Substitutions in a minibinder against a Rhodococcus DUF3263 protein

The target was a DUF3263 domain-containing protein from Rhodococcus: MSPHRNATRTGVRRYPRRPRKPTESQIMVDFASMWQPWGGAPDDDILVRFGLPEHAFYKRLANILIRGRARLTPYRARALGELCEQKLSISAHP

The starting design was a helical minibinder of 65 residues: MTVVERYERRMDRFLAGLRRDPGNPEGPSQYWSLVQDFTAASDDPAEAGRVSDRYFQRVAAVLRE

Backbone model:
């Protein structure tokens, strides 16, 4: 299972078969964005939705942001990056 | 009314409701629906981003109260 499946090599005239559903990266960014004013999604919701413990979710989210694999505004990208940093560095604040 | 003004009215109404019930479990989805509707309706992505950023800060401030 090649990740790209050589999508461009089959381009007769519809080179991109734009998927109707968003990528997993975009789903994760949108989910995090929705919860961000609340300080992040509950860990149970992350587990139910993505099958990931909270720490793993934020590690993947940070990589998505660094590699630019999702669409979001520059402000939102910075804000989610800060959230990831908070969640990945063990909170010392009571 | 402009797209921006409509969004601002809807967000102000949402914020007022959020102050009355900060624990509303539908708050995040209601918030995000307003953001997505505004983004889809706007034809100026940079302005939409600036307005959305302003209201993101206001929502976060209400939740800290």
């Amino acid at each position: 299972m090649s990740p790209h499946r050589n999508a461009t090599r089959t381009g007769v005239r519809r080179y991109p078969r734009r998927p109707r559903k968003p990528t997993e990266s975009q789903i994760m960014v949108d989910f995090a964005s929705m919860w961000q004013p609340w300080g992040g999604a509950p860990d149970d919701d992350i587990l139910v939705r993505f099958g990931l413990p909270e720490h793993a979710f934020y590690k993947r989210l940070a990589n998505i942001l660094i590699r630019g694999r999702a669409r979001l505004t520059p402000y939102r990208a910075r804000a989610l990056g800060e959230l990831c940093e908070q969640k990945l560095s063990i909170s010392a604040h009571p | 009314m402009t797209v921006v003004e409509r969004y601002e009215r809807r967000m102000d109404r949402f914020l007022a409701g959020l102050r009355r019930d900060p624990g509303n479990p539908e708050g995040p989805s209601q918030y995000w629906s307003l953001v997505q509707d505004f983004t889809a309706a706007s034809d100026d992505p940079a302005e939409a981003g600036r307005v959305s950023d302003r209201y993101f800060q206001r929502v976060a401030a209400v939740l800290r109260e």

The site lay mainly on target helices, in two patches. In one, target W38 met binder F14 and L18 from helix 1, P28 and Y31 from helix 2, and V59 and L63 from helix 3. The last three also touched target P37, while binder W32 lay against target D30, S33 and M34. In the other, target Y75 met binder D53, F56 and Q57, and target R76 formed a hydrogen bond with binder Y31.

Binding was never measured, and all structures and outcomes here were computed. Each design was made from the best one so far, the incumbent, and compared with it.

The first design carried Q57->F, and predicted binding went sharply downward. The glutamine had made a hydrogen bond to target Y75, which phenylalanine cannot reproduce. That loss or the ring's bulk may have mattered, but the variant could not be placed reliably on the target.

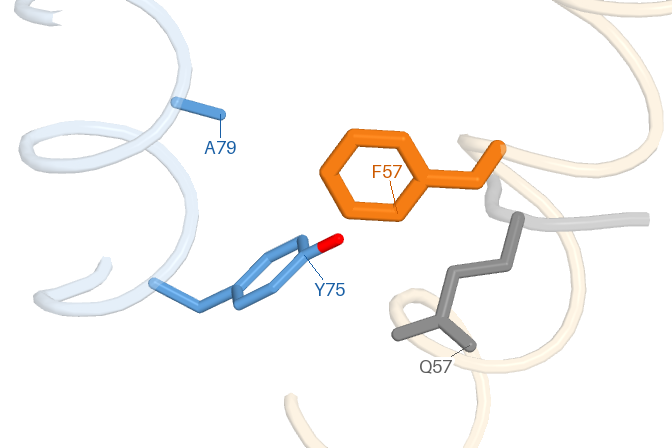
Q57->F laid onto the earlier pose, with the old side chain gray, the new one orange, and target Y75 and A79 blue. Dashes in these pictures mark polar contacts in a single prediction; a bond that most other predictions lack is treated as absent in the text.

With F56->V in place, the target was predicted to be engaged far worse than by the incumbent. The ring had spanned both patches, touching target Q36, P37, Y75, R76 and A79. No dependable complex emerged for valine, whose branching next to the backbone may have suited helix 3 poorly.

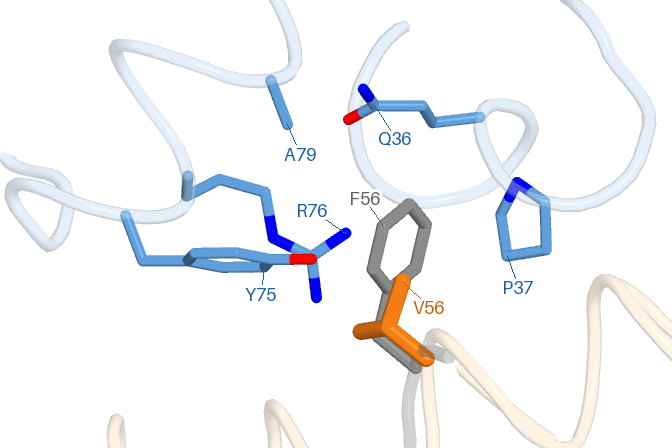
F56->V laid onto the earlier pose, beside target Q36, P37, Y75, R76 and A79.

The binder was next modified through S29->R, and its predicted affinity rose, making this design the incumbent. Serine and arginine alike only grazed target M34 from helix 2, so the contacts did not explain the gain.

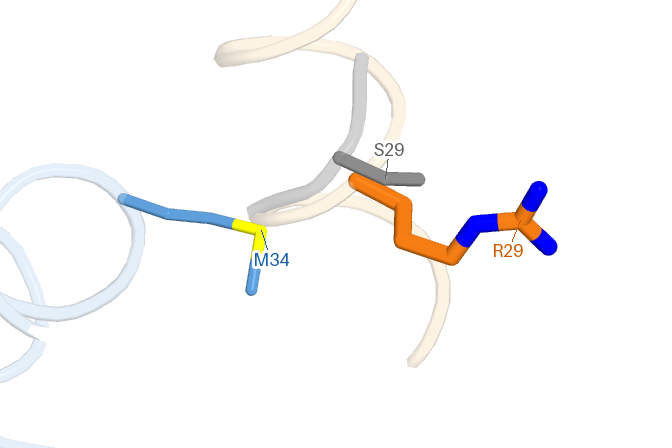
S29->R beside target M34.

For L18->I together with P28->S, the predicted direction was steeply downward. Isoleucine kept little of leucine's contact with target W38, whereas serine still lay against target W35 and W38, as proline had. A new salt bridge from binder D53 to target R76 did not compensate. Poorer nonpolar cover for the tryptophans was a plausible cause, though neither substitution was tested alone.

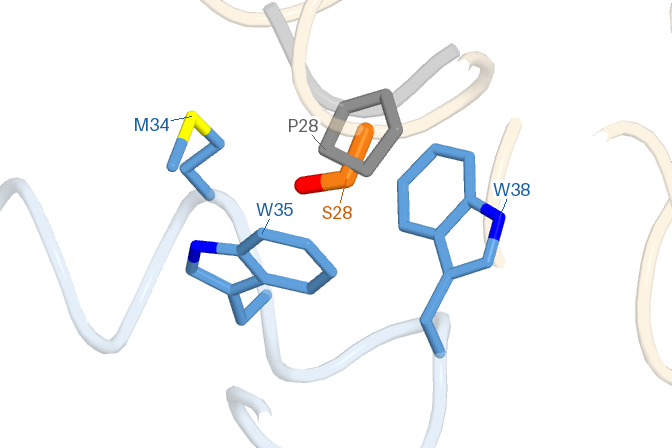
P28->S beside target M34, W35 and W38.

With D53->L and V59->I in helix 3, modelled engagement was far worse than the incumbent's. The aspartate had hydrogen-bonded to T73 in a target loop and rested against target Y75, while the valine had fitted against target P37 and W38. Leucine cannot make that bond and isoleucine needs more room, but with no trustworthy complex, their effects could not be separated.

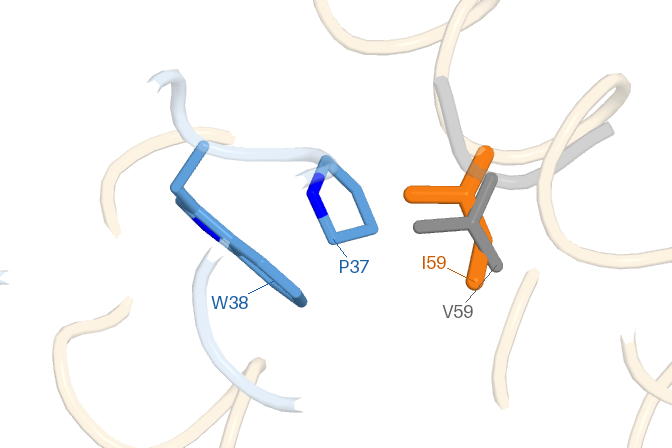
V59->I laid onto the earlier pose, beside target P37 and W38.

The substitution D12->E followed, and predicted affinity held steady, so the incumbent stayed. This helix 1 position kept its negative charge and had no lasting contact with the target before or after.

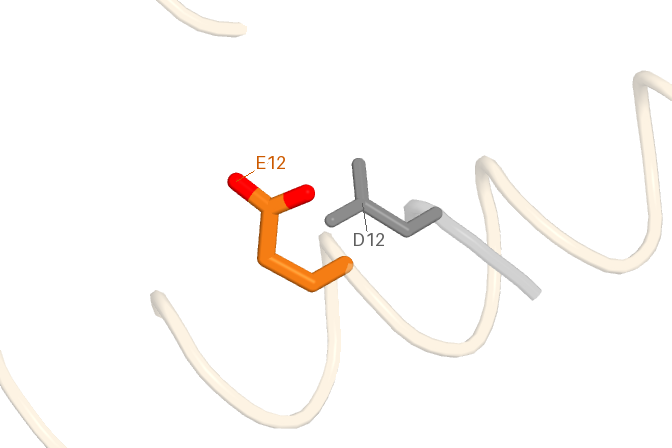
D12->E, with no target residue near enough to draw.

L63->F sent predicted binding far downward. Leucine had touched both target P37 and W38, but phenylalanine kept only W38. The salt bridge between binder D53 and target R76 appeared again without rescuing the design. A larger, flat side chain seemed to fit this spot less well, even though it was also hydrophobic.

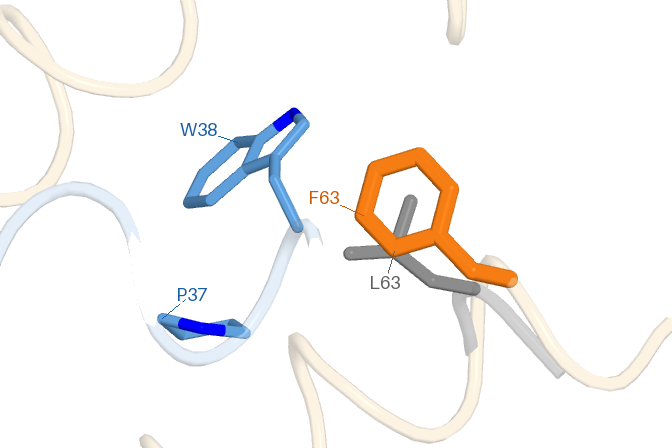
L63->F beside target P37 and W38.

With D53->L alone, the target was again engaged far worse in the prediction, and the binder found no reliable placement. This substitution was thus damaging even without V59->I, perhaps because it removed the hydrogen bond to target T73.

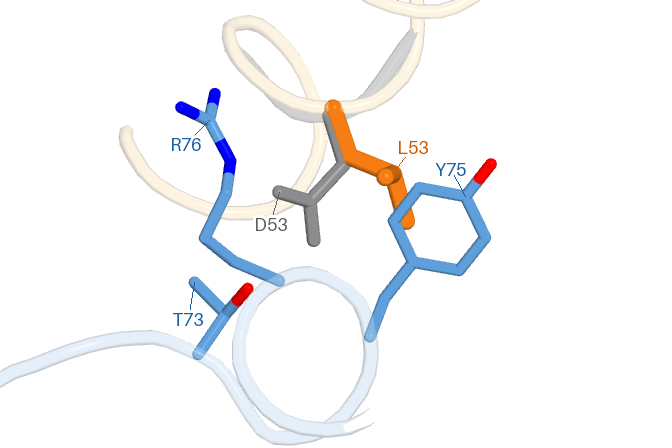
D53->L laid onto the earlier pose, beside target T73, Y75 and R76.

Binder helix 2 was then modified through R29->V and Q36->H, and predicted affinity fell a long way. Valine lost arginine's light touch on target M34, while binder position 36 made no consistent contact as either residue. The binder also sat differently on the target, which these small local changes did not explain.

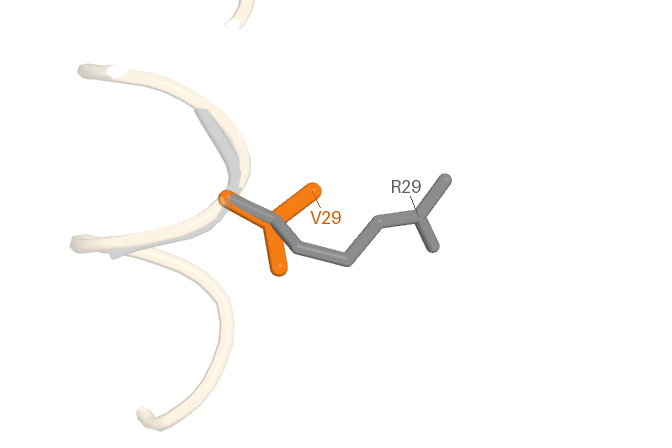
R29->V with the old binder laid onto the new pose and no target residue near enough to draw.

For R29->Y with S52->T, predicted binding moved upward, and both substitutions entered the incumbent. Where arginine had only brushed target M34, tyrosine settled against M34 and W35. In helix 3, threonine skimmed target R76 just as serine had. Aromatic rings pair well with methionine and tryptophan, which offered a possible explanation, but a contribution from threonine could not be excluded.

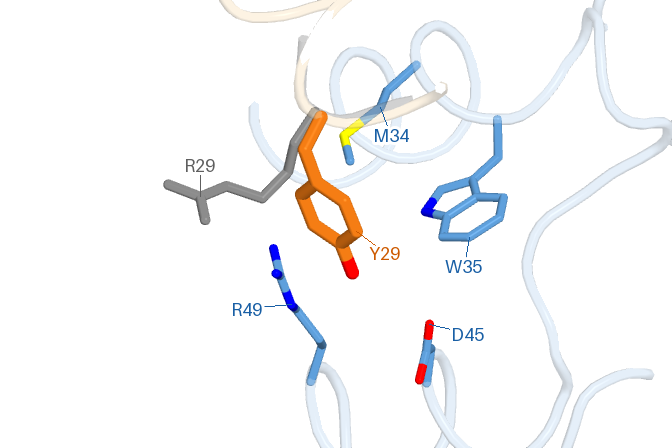
R29->Y beside target M34, W35, D45 and R49.

With D12->E placed in this new incumbent, predicted engagement was far worse. Position 12 still made no lasting contact, yet binder Y29 left target M34 and gained a hydrogen bond to target D45, and binder W32 lost target D30 and S33. How the effect travelled was unclear, but a substitution that had been neutral in one background proved costly in another.

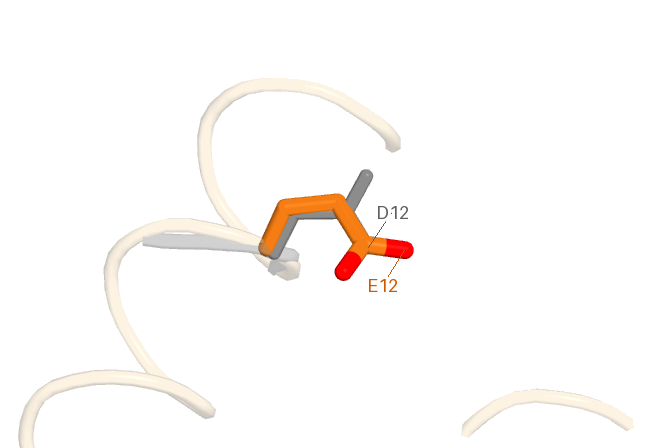
D12->E with the old binder laid onto the new pose and no target residue near enough to draw.

The binder was modified through E8->N and F56->A, and its predicted affinity rose, so both were carried forward. Position 8, in helix 1, had no regular target contact either way. Alanine kept only glancing contact with target P37, Y75 and R76, while binder Y31 gained packing against target P37. A small, helix-favoring residue may have let its neighbors settle in a way valine had not. However, the background had changed since F56->V, and neither new substitution was isolated.

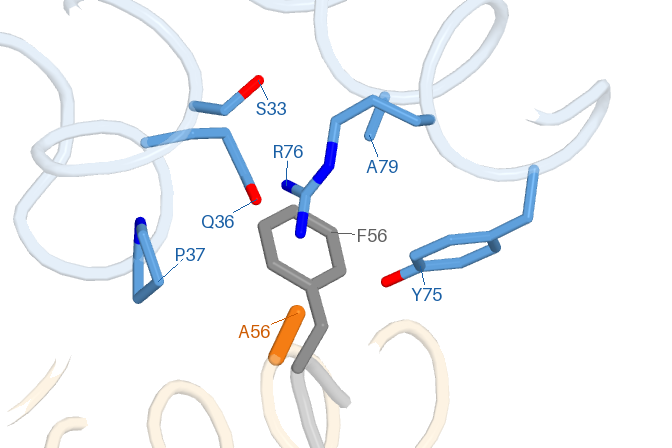
F56->A beside target S33, Q36, P37, Y75, R76 and A79.

W32->F took predicted binding downward. Tryptophan had covered target D30, S33 and M34, whereas the smaller ring lay on M34 and W35. Binder L18, Y29 and Y31 also lost their packing against target W38, M34 and P37, respectively, suggesting that the larger ring helped seat the whole patch.

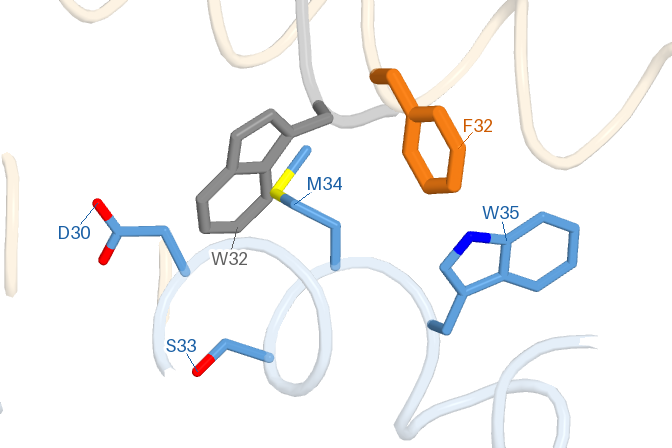
W32->F beside target D30, S33, M34 and W35.

With D53->M in place, the target was predicted to be held far less well. Methionine kept none of aspartate's contacts with target T73 and Y75. The binder shifted, and its Y29, Q57 and L63 came away from target W35, Y75 and P37, respectively. Like the leucine result, this suggested that a short polar side chain helped anchor helix 3.

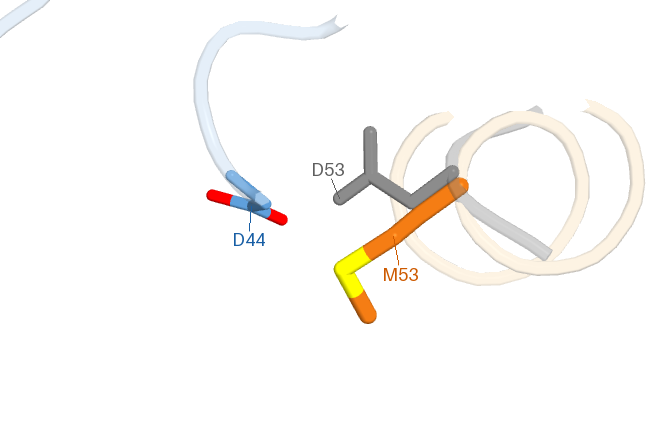
D53->M with the old binder laid onto the new pose, beside target D44.

Y29->M and V59->E came next, and predicted affinity fell steeply, leaving no credible complex. One substitution removed the ring lying on target M34 and W35, and the other put a charge where valine had met target P37 and W38. Burying a charge against nonpolar rings is usually costly, but either change could have been responsible.

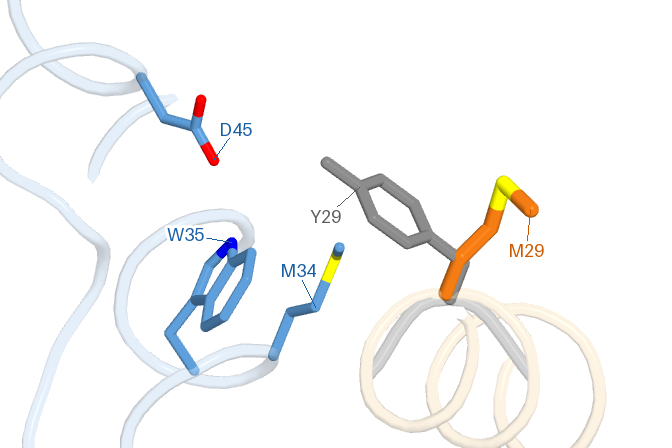
Y29->M laid onto the earlier pose, beside target M34, W35 and D45.

For Y31->D with L63->F, the computed direction was sharply downward, and the binder's placement was uncertain. Tyrosine had covered target M34, P37 and W38, a nonpolar surface ill suited to aspartate. Since L63->F had already done harm alone, the cost of losing that tyrosine remained unknown.

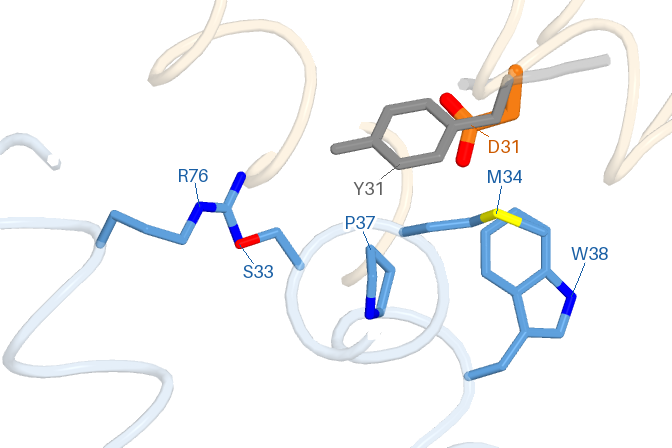
Y31->D laid onto the earlier pose, beside target S33, M34, P37, W38 and R76.

With W32->H and D53->L in place, modelled engagement was far worse, again without a dependable complex. The design gave up both the broad ring over target D30, S33 and M34 and the hydrogen-bond partner of target T73. D53->L had been damaging by itself, so little could be concluded about histidine.

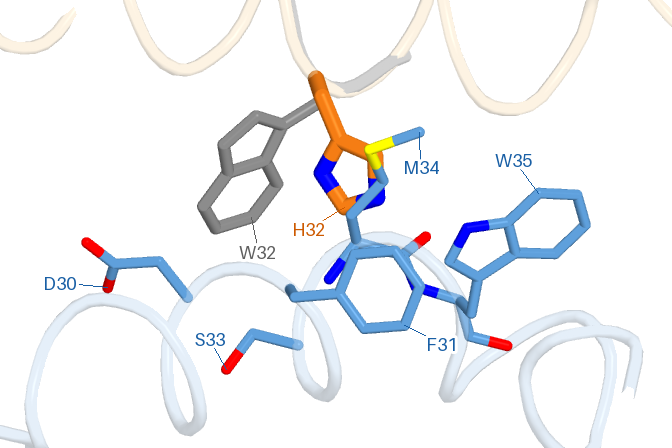
W32->H laid onto the earlier pose, beside target D30, F31, S33, M34 and W35.

The binder was modified through Q57->L, and its predicted affinity held steady, leaving the incumbent unchanged. By this stage the glutamine rested against target Y75 without its original hydrogen bond, and leucine supplied similar packing.

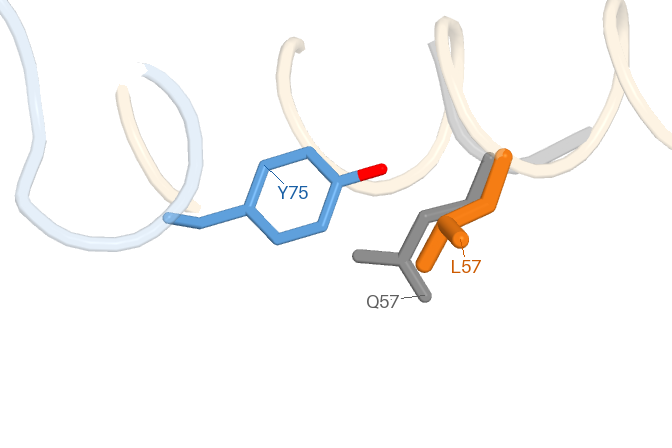
Q57->L beside target Y75.

The best design overall differed from the start by E8->N, S29->Y, S52->T and F56->A. It had a confidently modelled interface and was predicted to bind far better than the starting design.

Its sequence was: MTVVERYNRRMDRFLAGLRRDPGNPEGPYQYWSLVQDFTAASDDPAEAGRVTDRYAQRVAAVLRE

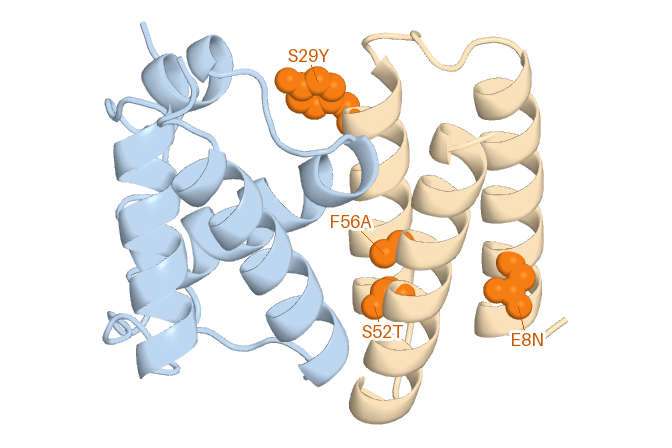
The final complex, with the target pale blue, the binder pale orange, and side chains that differ from the start as orange spheres.

The predictions favored close nonpolar cover of target M34, W35, P37 and W38, supplied by binder F14, L18, P28, Y29, Y31, W32, V59, A60 and L63. Shape mattered, since tryptophan at binder position 32 and leucine at 63 each fared better than phenylalanine. Support for leucine at 18, proline at 28, tyrosine at 29 and 31, and valine at 59 was less direct, coming from paired substitutions.

At the second patch, the predictions favored aspartate at binder position 53, hydrogen-bonded to target T73, and accepted glutamine or leucine at 57 against target Y75. Alanine sufficed at binder position 56, despite the extensive contacts of the original ring. They disfavored hydrophobic replacements at 53, valine at 56, phenylalanine at 57 and, less certainly, acidic residues at 31 or 59 facing target P37 and W38. Each preference belonged to the background in which it was tested, and even a position away from the interface could change the predicted outcome.